Scientist: The target is a carboxypeptidase inhibitor from Obtectomera, with this sequence: MCSKNIVIVLCFIGLVKAYDDFKIIDSIQQEEPCTSRGGLCTIAADCPKDHLVEERGLCPSQRSRGVECCYGLSVKETRCEKRGGMCLPGKKPCGDVILFKEATDCPKDTKCCILVH

The starting design is a 66-residue minibinder: GNSEEIKRLVAIYQAQARNVTQKRKRFVKNNKGGEYSKKQAKELREDQRELREMRKEIFRLILASQ

The predicted pose of the binder on its target:
Amino acid sequence: MCSKNIVIVLCFIGLVKAYDDFKIIDSIQQEEPCTSRGGLCTIAADCPKDHLVEERGLCPSQRSRGVECCYGLSVKETRCEKRGGMCLPGKKPCGDVILFKEATDCPKDTKCCILVH
Amino acid sequence: GNSEEIKRLVAIYQAQARNVTQKRKRFVKNNKGGEYSKKQAKELREDQRELREMRKEIFRLILASQ
């Protein structure tokens, strides 16, 4: 039988993992070959499916880290503003836009509202 | 009402975001070796700027409606 301690440990592991993910994302420098094409240098494994730019090496100084050019945001980016959203107050604040349930950084009693997935 | 205007602007934003994604895919497909021209890169940057301005206006209206 699962214990309450297992649930508590999973919650703490999730918070530590999110913090480490943001440190990694923020450590990636944007490079001209990629940004001039409208992309973002991102760890390739974290680039959404079908958003990885086919041409490799557009982030040349960071290839050893697995960084390539991505036409999207890292799937690990759960900070609301970084995803182009806004934390709005209320129980159902996103009415005409999309609720981003994965957001980890909205203040108490707010929800992250985004325009696209 | 603001709700109808917001719905309209969101639909336009989503359609334009989809068009930019398709345009990007076409530029890669149509270029030898997957390289963009300077003109194509500038066009995509301008498209992204326009999307950012539309996003700002949509959220301004949402906040004003609350």

How does it sit on the target?

Colleague: All structures and outcomes here are computed, and none has been checked by experiment. The binder has two helices joined by a loop. On the first, Y13 rests against target L115 and V116, and Q14 hydrogen-bonds to the backbone of target L115. On the second, R55, I58, F59 and L63 cover a largely nonpolar patch made of target G84, G85, M86, L88, C113 and L115. In the binder's loop, Y36 lies against target R37 and hydrogen-bonds to target Y71.

Scientist: What does L44I do in the binder's second helix?

Colleague: It is predicted to be neutral. Leucine and isoleucine both only graze target R37, so moving the branch point probably has little packing to affect. Binder Q48 gains a hydrogen bond to the backbone of target G38, but the starting design remains the running best.

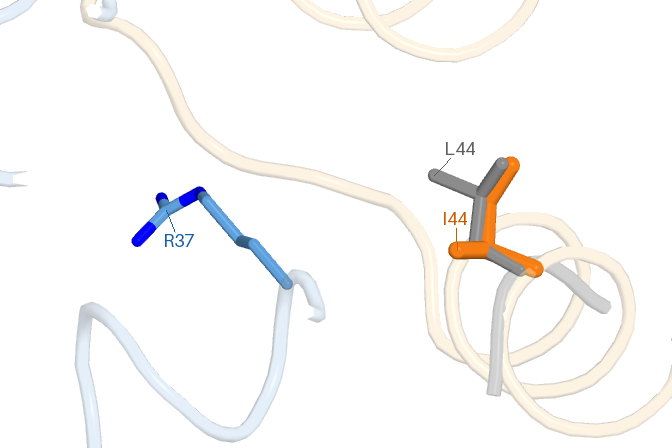
L44I beside target R37, with the old side chain in gray, the new one in orange and the target in blue. Only one of the repeated predictions is pictured each time, with dashes for its possible hydrogen bonds; the description keeps to bonds found in a majority of the models.

Scientist: And R45Q, next door?

Colleague: Predicted affinity stays about level. Arginine hydrogen-bonds to the backbone of target S36, whereas the shorter, uncharged glutamine just brushes target E32. That bond appears dispensable.

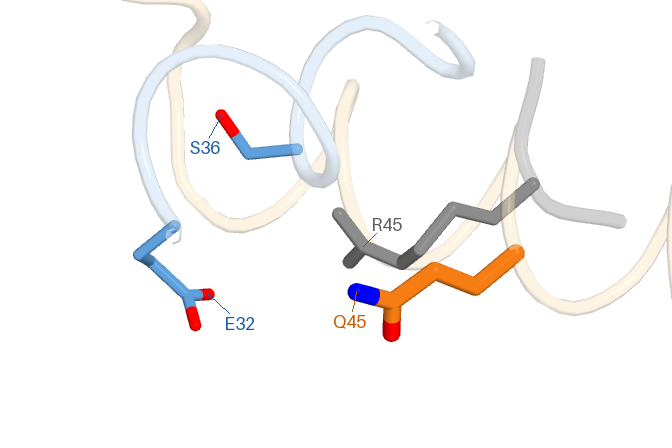
R45Q with target E32 and S36.

Scientist: What about R55I, farther along that helix?

Colleague: This change is predicted to be harmless, though no gain. Isoleucine lies against target G84 and L115 as arginine does, which suggests that the carbon stem of arginine supplies the contact and its charge is unnecessary. Elsewhere, binder A41 meets target S36, and binder Y36 loses its bond to target Y71.

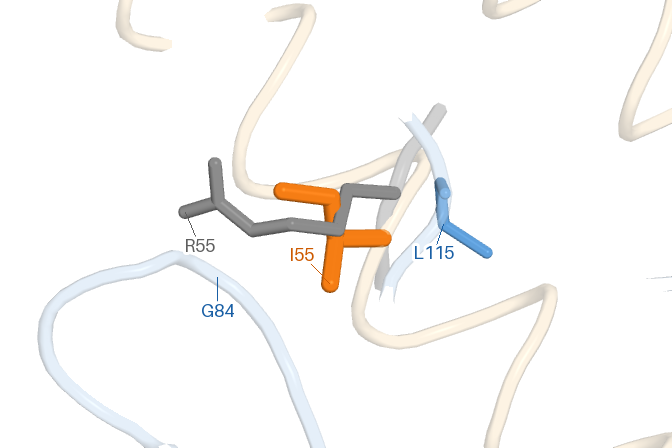
R55I with target G84 and L115.

Scientist: How does Q14E fare in the first helix?

Colleague: The predicted effect is negative. Glutamine bonds to the backbone of target L115, while the variant has no reliable placement on the target. Glutamate is similar in shape, but it is negatively charged and lacks the amide's hydrogen-bond donor, so it would plausibly be a poor partner for a backbone carbonyl.

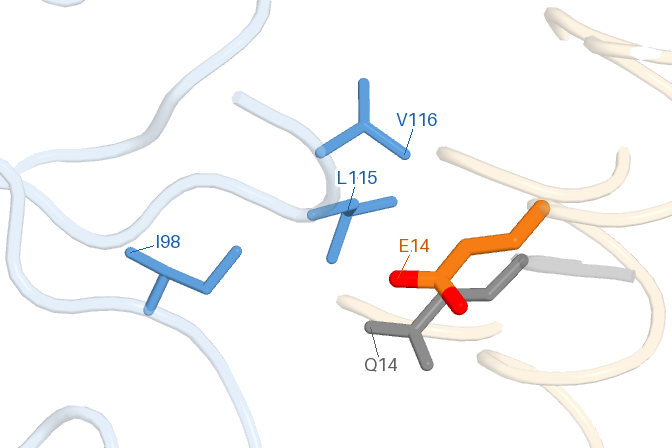
Q14E with target I98, L115 and V116.

Scientist: And Q14M at the same position?

Colleague: Predicted affinity falls, and no dependable binding arrangement emerges. Methionine is uncharged, so negative charge cannot account for both results. Neither replacement can donate a side-chain hydrogen bond to the backbone of target L115, which is the likelier common cause. Glutamine stays.

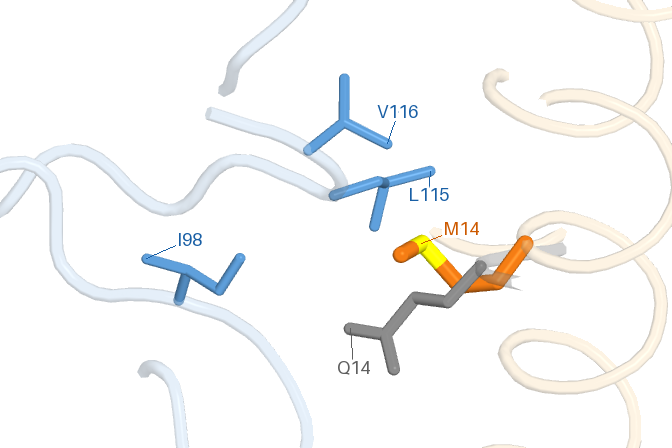
Q14M with target I98, L115 and V116.

Scientist: What happens with G34K in the binder's loop?

Colleague: The predicted effect is neutral. Glycine has a glancing contact with target E55, and lysine an equally light one with target R37. The backbone of binder G33 gains a hydrogen bond to that arginine, and binder Y36 bonds to the arginine's backbone. Extra bonds in a model need not add up to a better design, and the change is not kept.

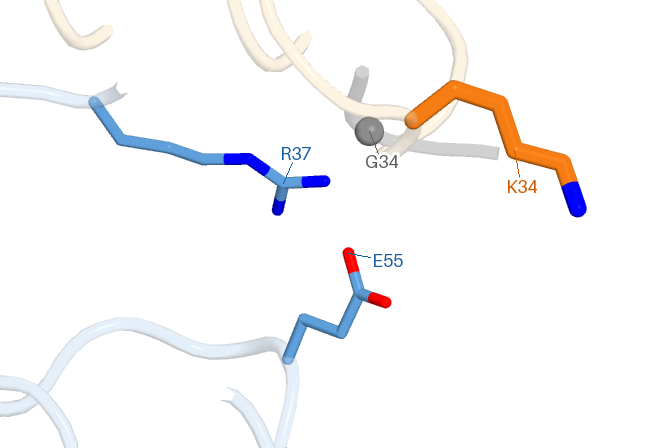
G34K with target R37 and E55, the old binder laid onto the new pose.

Scientist: Back in the second helix, what does R55M give?

Colleague: There is no real shift in predicted affinity. Methionine preserves the packing against target G84 and L115. Since arginine, isoleucine and methionine perform alike, this position seems to accept various shapes that offer some hydrocarbon surface.

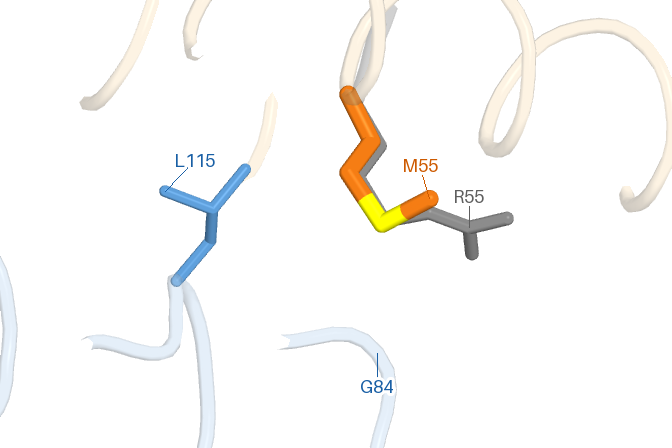
R55M with target G84 and L115.

Scientist: And F59Q, one turn on?

Colleague: It is predicted to be strongly deleterious. The phenylalanine ring sits across target G85, M86, C113 and L115, in the middle of the nonpolar patch. With glutamine, the binder cannot be placed with confidence. A smaller, polar amide probably cannot replace that broad hydrophobic face, and burying it would mean giving up favorable bonds to water.

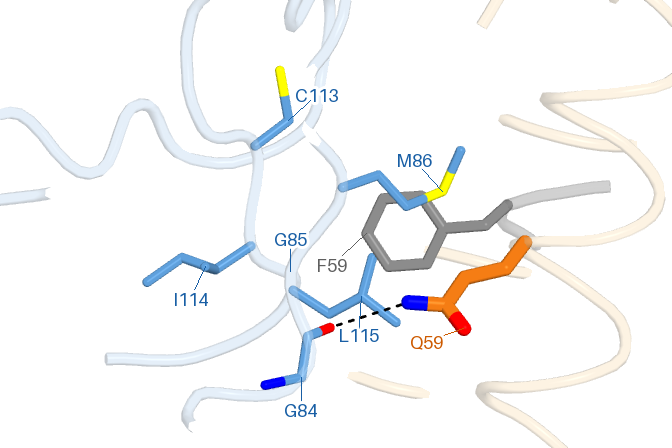
F59Q with target G84, G85, M86, C113, I114 and L115.

Scientist: What about Q66N at the binder's C-terminus?

Colleague: That variant is predicted to be neutral. Glutamine skims target L88, P89 and P93, and the shorter asparagine skims only P93, so there seems little to lose. Binder V28 also picks up a contact with target R37. The starting design is still the running best.

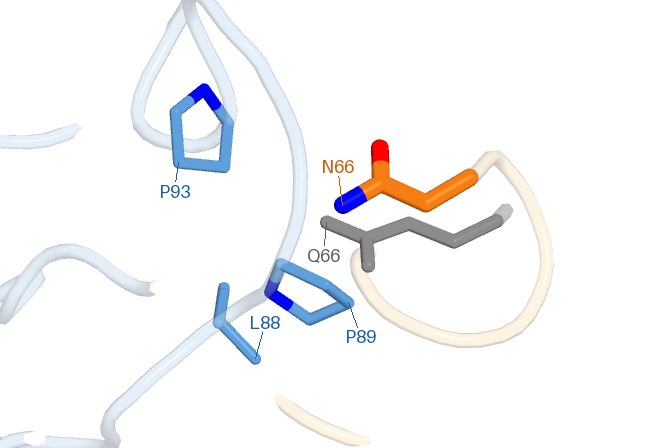
Q66N with target L88, P89 and P93.

Scientist: How does K23L turn out in the first helix?

Colleague: Predicted affinity rises, and this variant becomes the running best. The contacts don't explain why: neither residue touches the target consistently, and binder Y36 even loses its bond to target Y71. Leucine favors helices and might steady the binder itself, but that is conjecture.

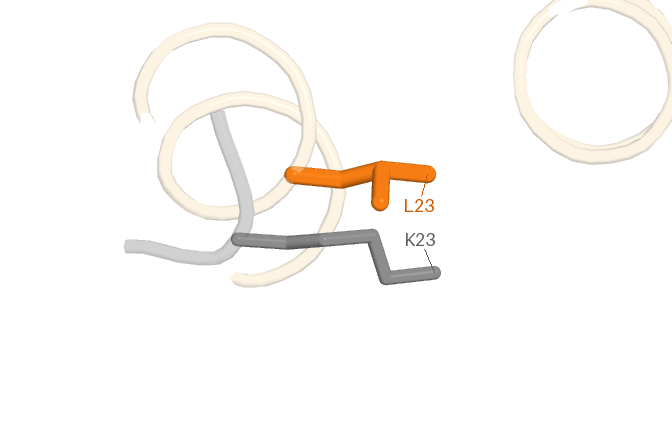
K23L, with no target residue near enough to be drawn.

Scientist: With L23 in place, what does Y13M do in the same helix?

Colleague: The predicted effect is large and negative. Tyrosine leans on target L115 and V116, whereas the methionine variant has no trustworthy pose. Methionine is hydrophobic, so that property alone appears insufficient. The broad, rigid ring may cover these branched side chains in a way that a thin, flexible chain cannot.

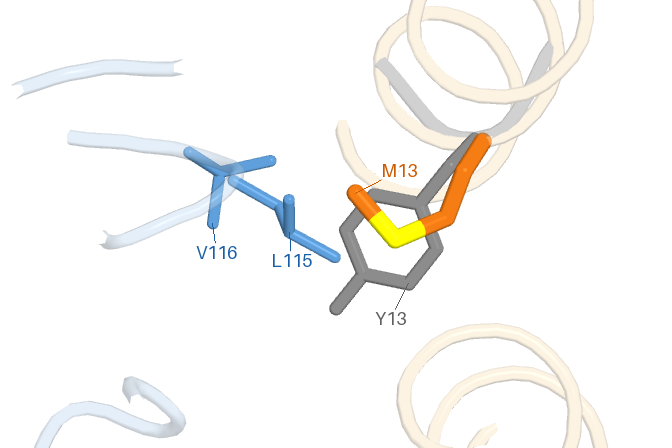
Y13M with target L115 and V116.

Scientist: And R24Q, toward the loop?

Colleague: Predicted affinity is essentially unchanged. In the running best, arginine lies against target G38 and Y71 and bonds to the G38 backbone, while its own backbone bonds to Y71. Glutamine keeps only the packing with Y71. Meanwhile, binder R45 and Q48 gain bonds to the backbones of target S36 and G38, respectively, which may compensate. The change is not carried forward.

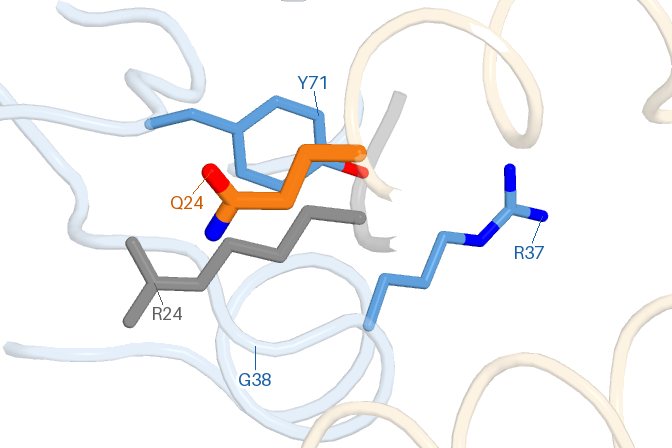
R24Q with target R37, G38 and Y71.

Scientist: What comes of Y36F in the binder's loop?

Colleague: It is predicted to be beneficial, and it joins K23L in the running best. With L23 present, the tyrosine has no lasting contact with the target. Phenylalanine settles against target R37 and G38, and its backbone hydrogen-bonds to the backbone of target S36. Removing the hydroxyl may let the ring lie there without a polar group to satisfy.

Other contacts shift too. Binder Q14 now touches target V116, the backbone of binder G33 bonds to target R37, and binder R24 gives up its bond to target G38. The benefit may therefore extend beyond the ring itself.

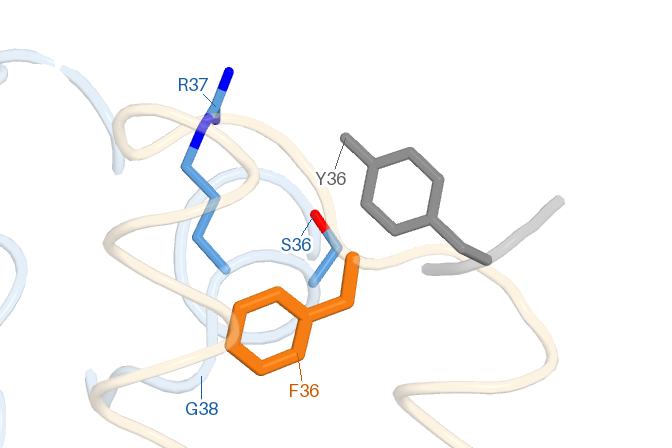
Y36F with target S36, R37 and G38, the old binder laid onto the new pose.

Scientist: What does Q14E do on this background?

Colleague: It is predicted to be very harmful. Glutamine bonds to the backbone of target L115 and rests on V116, but glutamate hardly reaches either. Binder V10 also loses its contact with target V97, and binder F36 loses its bond to target S36 and its packing on G38. New hydrogen bonds, from the backbone of binder G34 to target R37 and from binder R55 to the backbones of target G84 and G85, do not make up the difference. Losing the donor at position 14 seems to disturb how the whole binder sits.

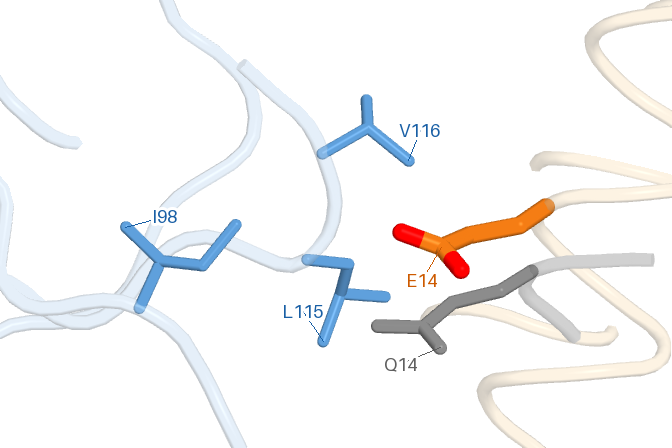
Q14E with target I98, L115 and V116.

Scientist: And A17H, about a turn along the first helix?

Colleague: The predicted effect is positive, so this change enters the running best. Alanine scarcely reaches target V116, while histidine packs against it. The larger side chain probably extends the surface that binder Y13 and Q14 already present to that valine. The gain comes even though binder R24 stops packing against target Y71.

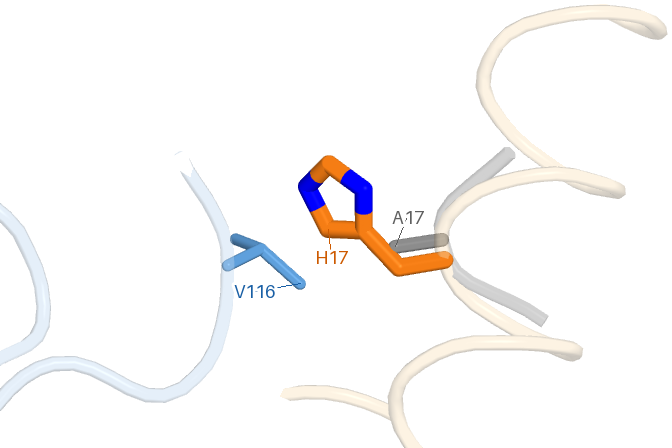
A17H with target V116.

Scientist: With H17 present, how does Q14R fare?

Colleague: It is predicted to be neutral, and the running best keeps glutamine. Arginine loses the packing on target V116 but retains the hydrogen bond to the backbone of target L115. It differs from glutamine in length and charge, yet both are donors, unlike glutamate and methionine. That supports the inference that this position needs to donate a hydrogen bond.

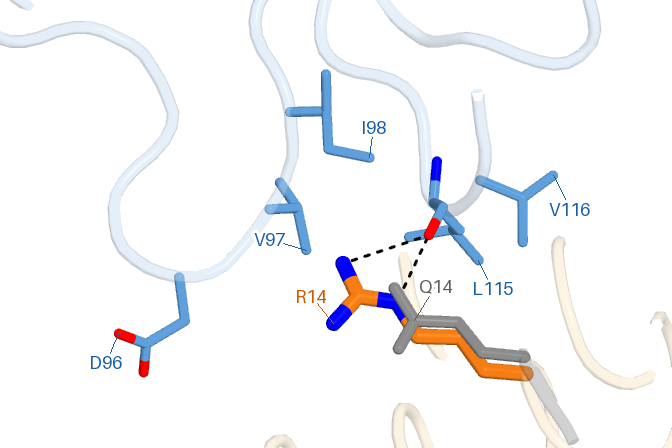
Q14R with target D96, V97, I98, L115 and V116.

Scientist: Which design is best overall?

Colleague: The one carrying A17H, K23L and Y36F: GNSEEIKRLVAIYQAQHRNVTQLRKRFVKNNKGGEFSKKQAKELREDQRELREMRKEIFRLILASQ

Its predicted binding is far better than that of the starting design, and its interface is modelled with confidence.

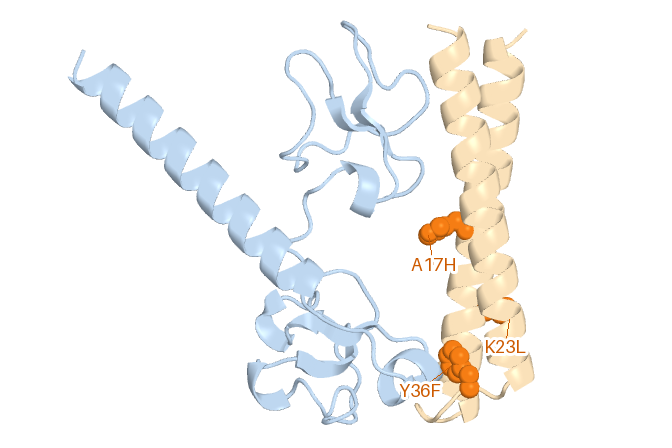
The whole final complex, with the target in pale blue, the binder in pale orange and the side chains that differ from the start as orange spheres.

Scientist: So what does this target want from a binder?

Colleague: The predictions favor aromatic rings and a hydrogen-bond donor gathered around target L115. Binder F59 covers the patch that includes target M86 and C113, and binder Y13 covers target L115 and V116. Glutamine or arginine at binder position 14 bonds to the L115 backbone, and histidine at 17 adds packing on V116. Binder V10, I58 and L63 make nonpolar contacts nearby, although no variant tests them.

In the binder's loop, the predictions prefer phenylalanine to tyrosine at 36, against target R37 and G38. They also prefer leucine to lysine at binder position 23, for reasons the contacts leave open. Binder positions 24, 34, 44, 45, 55 and 66 tolerate the replacements tried without a predicted gain. What the predictions advise against is trading the ring at 59 for a polar amide, trading the ring at 13 for a flexible chain, or giving position 14 a side chain that cannot donate a hydrogen bond.